# Antibody substitutions against a DUF2283 protein

The target is a small DUF2283 domain-containing protein from Actinomycetes.

Target sequence: METPSGTYDAEADAAYFYVVAHIGDDEAVQQEMIDRPDGYVGLDFDRQGRLLGVEVIGARAQLRAETLNALRRIDV

Its site combines strands with an acidic loop and the C-terminal tail. The binder is an antibody Fv.

Starting design: VH: QVQLKQSGAELVRPGASVKLSCKASGYTFTEFYMNWLKKRPGQGLEWIARINPETGKGYYNENFKDKATLTAEKSSSNVYMQLSSLTSEDSAVYFCARGSGPAGSIRFRVFGVWGTGTTVTVSS VL: DIVMTQSQKFMSTSGGDRVSITCKTSQNVSKKLAWFQQKPGQSPKLLIYSAYRRATGVSDRFTGSGSGTEFIFTISYAQSEDLADYFCHQSYSYPLTFGAGTKLELK

H: and L: mark heavy- and light-chain residues, numbered sequentially along each chain; unprefixed residues are the target's. Initially, H:E31 and H:F32 meet the tail at R72 and I74, while H:Y33 and H:R50 engage loop residues D25 and D26. In CDR-H3, H:I106 lies against A28–Q31 and D44, and H:R107 pairs with E55.

All structures and binding changes here are computed, and none is confirmed by measurement. Each variant is compared with the template, the best design so far.

## H:T28S, H:E31D and H:F32Y

According to the prediction, this variant binds better than the starting design, and it becomes the template. In CDR-H1, position 28 goes from no stable contact to backbone hydrogen bonds with I74 and V76. H:D31 keeps the R72 salt bridge and adds packing on I74. H:Y32 retains its ring against I74 while hydrogen-bonding to D9 and the D75 backbone. Together they plausibly secure the tail.

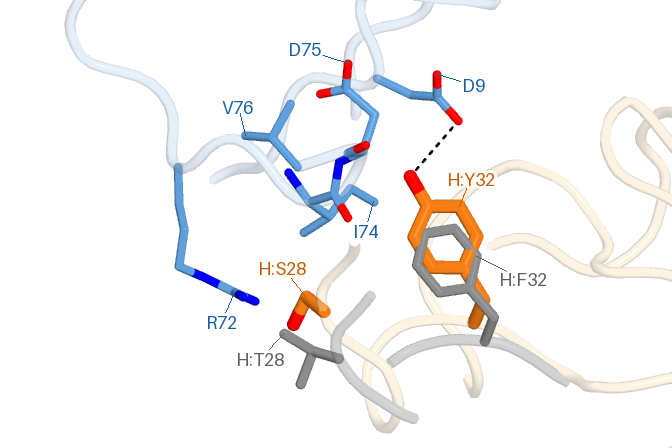
H:T28S and H:F32Y near D9, I74 and V76, with old side chains gray, new ones orange and target residues blue. Dashes in these pictures mark polar contacts in a single prediction; the description keeps to bonds found in a majority of the models.

## H:K57N, L:S30E and L:R53N

Were the template to take these on, predicted binding would stay about the same, so it is kept. CDR-H2 position 57 gives up its salt bridge to D26, and CDR-L2 position 53 its bridge to D13. The new side chains only graze the target, but a new hydrogen bond from L:Y94 to D26 may compensate.

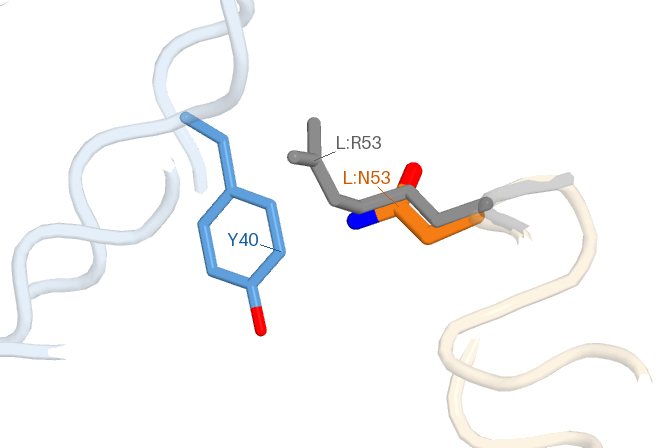
L:R53N near Y40, with the old binder overlaid on the new pose.

## H:K57N, H:S105T, L:K32H and L:R53N

Against the template, the predicted advantage goes to the variant, which replaces it. This time H:N57 hydrogen-bonds to D25 and L:N53 packs on Y40. H:T105 keeps serine's contact with Y16, while L:H32 surrenders lysine's bonds to Q31, Y40 and E55. Elsewhere, H:R109 gains a bond to the A28 backbone and L:Y94 one to D26. Modelled binding thus improves despite lost salt bridges, perhaps because neutral groups cost less to desolvate.

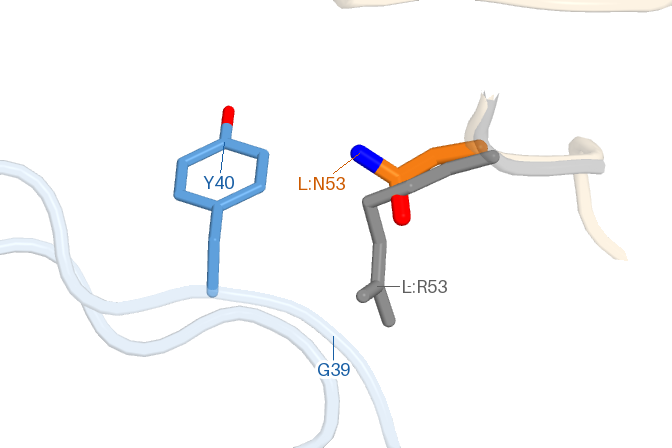
L:R53N near G39 and Y40, with the old binder overlaid on the new pose.

## H:R50I, H:T55D, H:R98G and H:S100A

This set is predicted to be strongly detrimental to binding and is dropped. The model cannot place the variant reliably, so its contacts are unknown. The template's H:R50 and H:R98 pair with D26 and D9, and removing both while adding an acid near D25 is a plausible cause. H:S100 had no stable contact to lose.

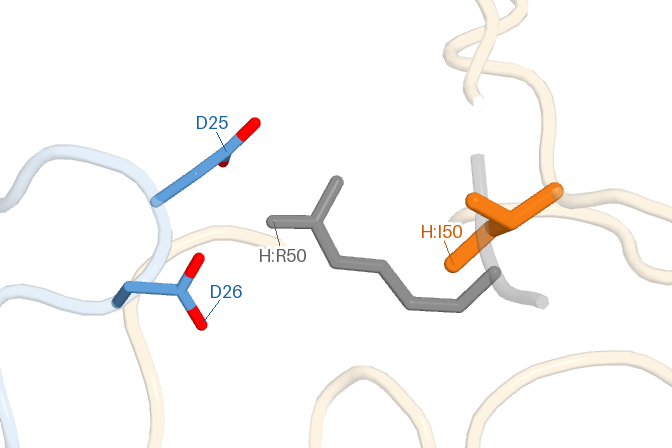
H:R50I near D25 and D26.

## H:G58V and L:S30E

The prediction has this variant binding better, making it the new template. L:E30 in CDR-L1 gains a hydrogen bond to Q30, which serine did not reach. Position 58 stays off the target, although neighbouring H:N57 trades its D25 hydrogen bond for packing. L:S30E also appeared in the earlier tie, so its value may depend on context.

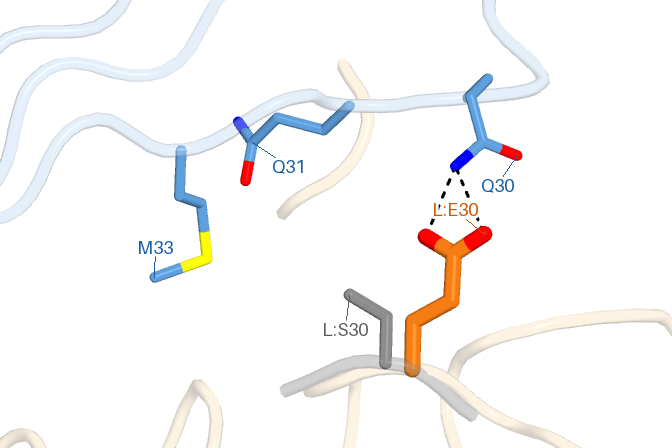
L:S30E near Q30, Q31 and M33.

## H:N57K and L:N53A

Adopting this pair would bring a large predicted loss of binding, so the template stands. The restored lysine only brushes D25 and does not recover its D26 salt bridge. L:A53 still touches Y40, but L:S50 loses its packing on M33 and Y40. These modest changes do not fully explain the drop.

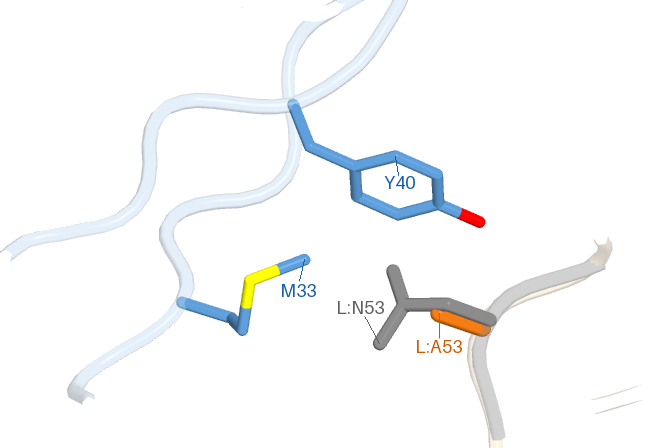
L:N53A near M33 and Y40, with the old binder overlaid on the new pose.

## H:N57D, L:L33V, L:Y52N and L:N53R

In predicted binding, the template keeps the advantage and stays. H:D57 puts a negative charge beside D25, and L:N52 loses tyrosine's hydrogen bond to D35. L:R53 forms a salt bridge with D35, apparently too little to compensate. Position 33 makes no stable contact either way.

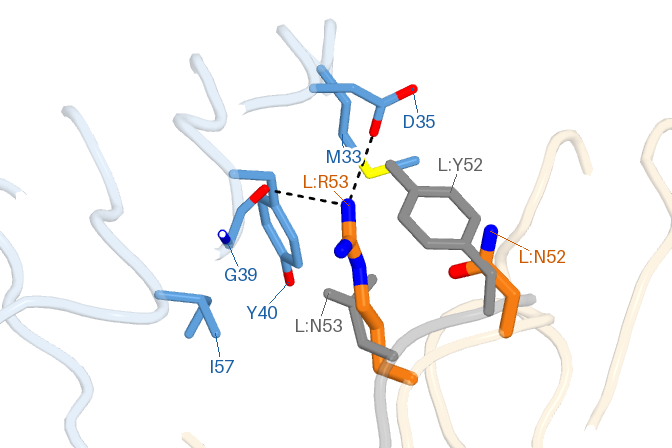
L:N53R and L:Y52N near M33, D35 and Y40.

## H:S100A, H:F108S and H:V110G

These substitutions are predicted to benefit binding and are carried forward. None of these CDR-H3 positions holds a target contact before or after. However, H:G104 gains a backbone hydrogen bond with A28, and H:N57 recovers its bond to D25. The smaller side chains may let the loop settle more favourably.

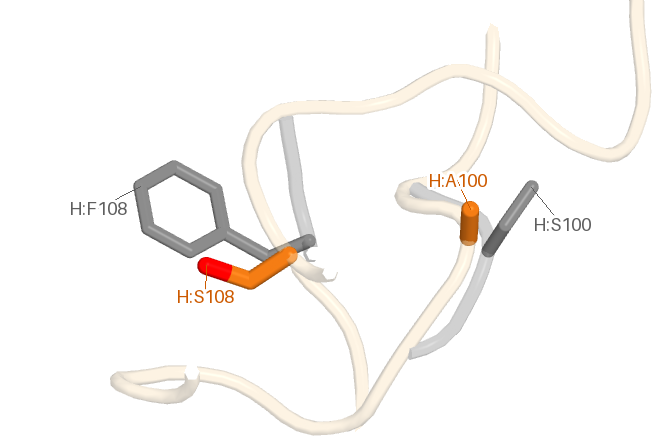
H:S100A and H:F108S, with no target residue close enough to draw.

## H:Y33R, H:G104S and L:S50G

According to the prediction, this variant binds far worse, and it is set aside. H:R33 replaces tyrosine's hydrogen bond and packing on D25 with a salt bridge. H:S104 touches I23 but loses the A28 backbone bond, and H:I106 loses its bond to D44. L:G50 gives up Y40. Both CDR-H3 and the light chain appear to loosen.

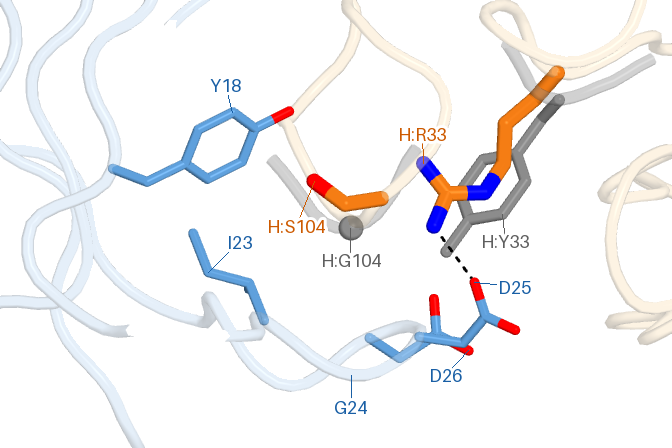
H:G104S and H:Y33R near I23, D25 and D26.

## H:P102W, H:R107S, L:Y49W and L:Y94R

Taking these on would sharply reduce predicted binding, so they are not kept. The tryptophans add packing, H:W102 on Y16 and framework L:W49 on I57, and L:R94 turns the D26 hydrogen bond into a salt bridge. But H:S107 holds E55 by a hydrogen bond alone, losing arginine's charge pairing and packing. The CDR-H3 backbone bonds to A28 and D44 also disappear, which probably outweighs the additions.

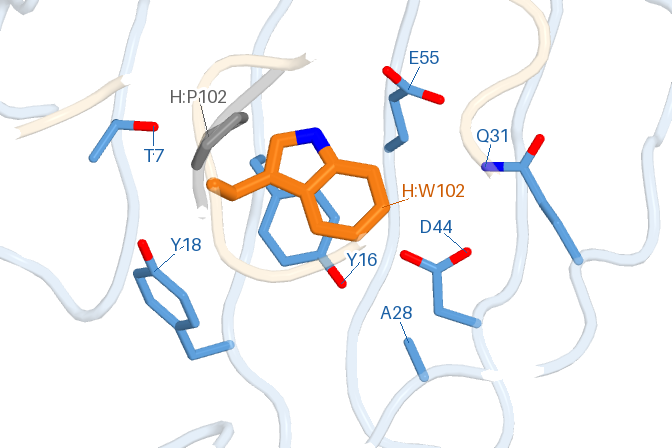
H:P102W near Y16, Y18 and D44.

## H:T105P and H:R109N

The modelled comparison strongly favours the template, which is retained. H:P105 leaves Y16 for D44, and H:N109 touches A12 instead of bonding to the A28 backbone. The pose shifts, and H:G104 loses A28 too. Proline's rigidity or asparagine's shorter reach could be responsible.

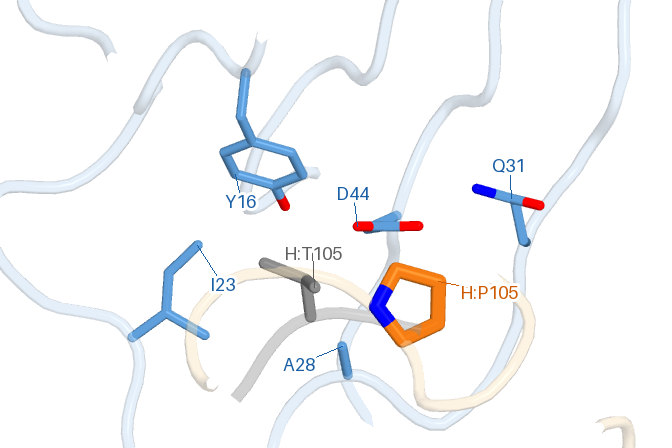
H:T105P near Y16, A28 and D44.

## H:G104M and L:T56N

This pair is predicted to be very detrimental to binding and is discarded. L:N56 preserves threonine's bond to the E11 backbone. H:M104, however, moves its backbone bond from A28 to D26, while H:T105 loses Y16 and H:I106 loses A28 and V29. This suggests that a side chain at 104 disturbs the loop's seating.

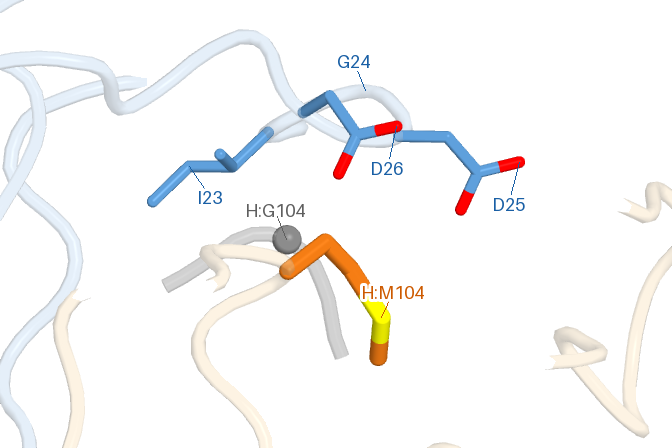
H:G104M near I23, D25 and D26.

## H:Y32N, H:G104P and H:T105K

Predicted binding is far worse, leaving the template unchanged. H:N32 abandons D9 and I74, H:P104 loses the A28 bond, and H:K105 leaves Y16. The pose moves and H:S28 releases I74. Proline lacks glycine's flexibility and backbone NH, but with two regions disrupted the cause cannot be isolated.

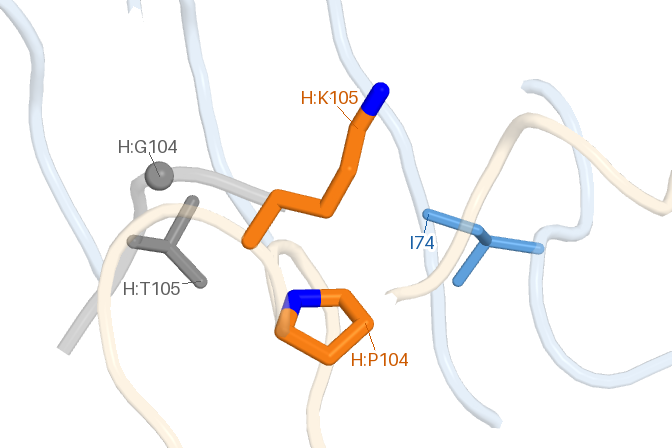
H:G104P and H:T105K near I74, with the old binder overlaid on the new pose.

## H:S28P, H:G104Y, H:I106D and L:S50I

With these, the result would be a large predicted loss of binding, so the template remains. H:P28, H:Y104 and L:I50 all pack on the target but forfeit hydrogen bonds to the tail, A28 and Y40, respectively. H:D106 loses all of isoleucine's contacts in a shifted pose; a carboxylate probably suits a snug site beside D44 poorly.

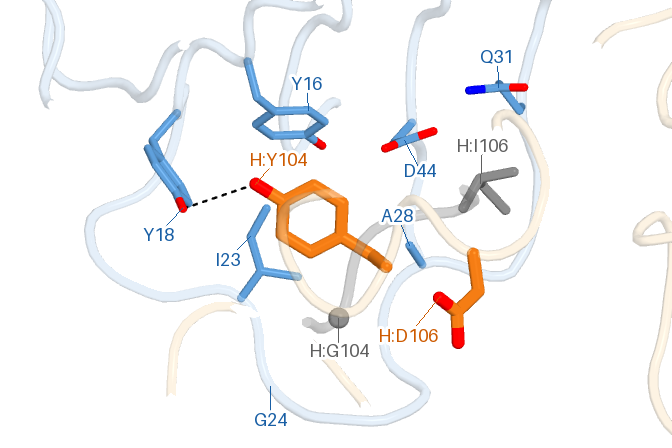
H:G104Y and H:I106D near Y18, I23, A28 and D44.

## H:S28W, H:Y59N and H:I106V

Variant and template roughly tie in predicted binding, and the template stays. H:V106, still branched and nonpolar, keeps isoleucine's contacts except V29. H:W28 retains the I74 backbone bond and adds one to R73, though the bonds from position 28 to V76 and from H:Y32 to D9 go. Position 59 only skims D26 either way.

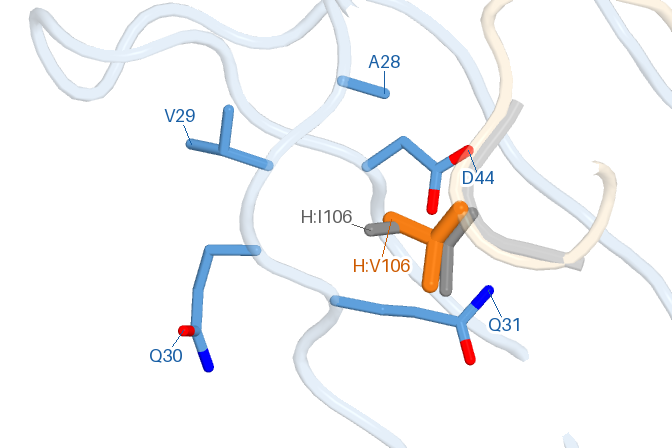
H:I106V near A28–Q31 and D44.

## H:Y27F, H:I106Q and L:Y94K

This combination is predicted to harm binding greatly and is not adopted. H:F27 keeps its packing on D75, and L:K94 converts the D26 hydrogen bond to a salt bridge. H:Q106 loses all stable contact, the pose shifts, and H:G104 and H:T105 release A28 and Y16. Even uncharged polarity seems ill suited to position 106.

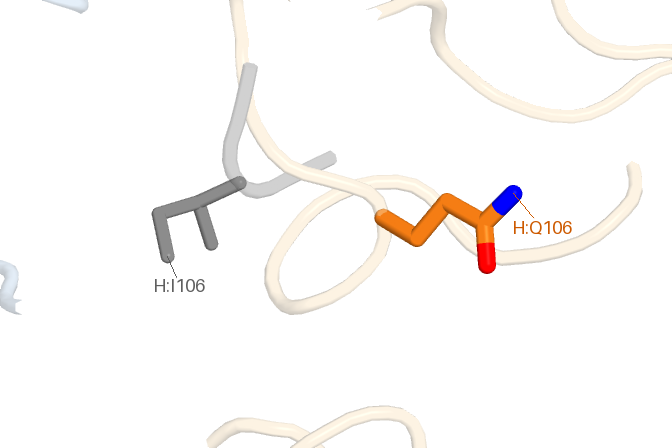
H:I106Q, with the old binder overlaid on the new pose and no target residue close enough to draw.

## H:R98I, H:T105W and L:H32N

According to the prediction, this variant binds far worse and is not kept. H:I98 cannot replace the D9 salt bridge, bulky H:W105 moves from Y16 to A28, and L:N32 loses a marginal contact with Q31. The pose shifts and tail contacts are lost, plausibly through the heavy-chain changes.

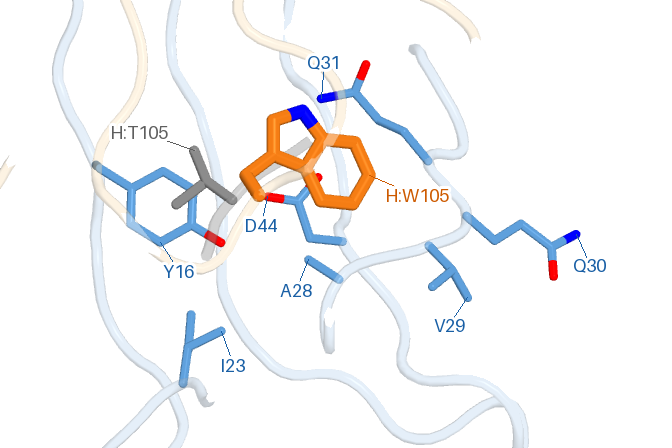
H:T105W near Y16, A28 and D44.

## What the predictions favour

The best design is the template established by H:S100A, H:F108S and H:V110G. It also carries H:T28S, H:E31D, H:F32Y, H:K57N, H:G58V, H:S105T, L:S30E, L:K32H and L:R53N. Its predicted binding is far better than the start's, with a confidently modelled interface.

Final design: VH: QVQLKQSGAELVRPGASVKLSCKASGYSFTDYYMNWLKKRPGQGLEWIARINPETGNVYYNENFKDKATLTAEKSSSNVYMQLSSLTSEDSAVYFCARGAGPAGTIRSRGFGVWGTGTTVTVSS VL: DIVMTQSQKFMSTSGGDRVSITCKTSQNVEKHLAWFQQKPGQSPKLLIYSAYNRATGVSDRFTGSGSGTEFIFTISYAQSEDLADYFCHQSYSYPLTFGAGTKLELK

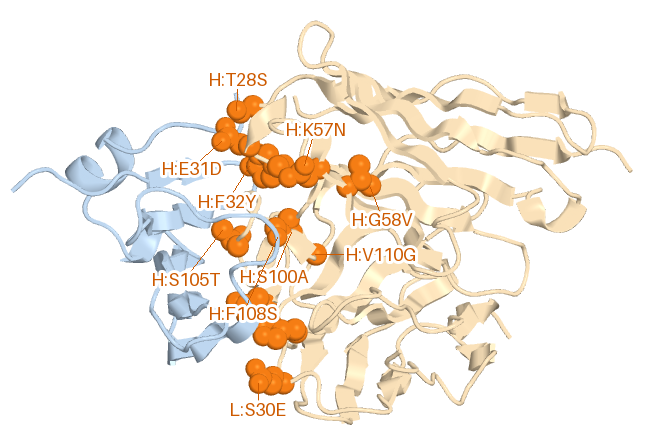
The final complex, with the target pale blue, the binder pale orange and side chains that differ from the start as orange spheres.

Substitutions always came in groups, so single-position preferences are inferences. The predictions favour a closely seated CDR-H3: glycine at H:104 bonding to A28, a small residue such as threonine at H:105 against Y16, and isoleucine or valine at H:106 against the strands. Arginines at H:50, H:98, H:107 and H:109 meet D26, D9, E55 and the A28 backbone, respectively.

Around this core, they favour H:S28, H:D31 and H:Y32 along the tail, and neutral hydrogen-bonding groups at H:Y33, H:N57 and L:Y94 for D25 and D26. L:S50, L:Y52 and L:N53 cover Y40 and D35.

They argue against replacing H:G104, bulk or proline at H:105, polarity at H:106, acids beside D25, and removing the anchoring arginines. Although the site is acidic, adding salt bridges never rescued predicted binding in variants that gave up established packing and hydrogen bonds.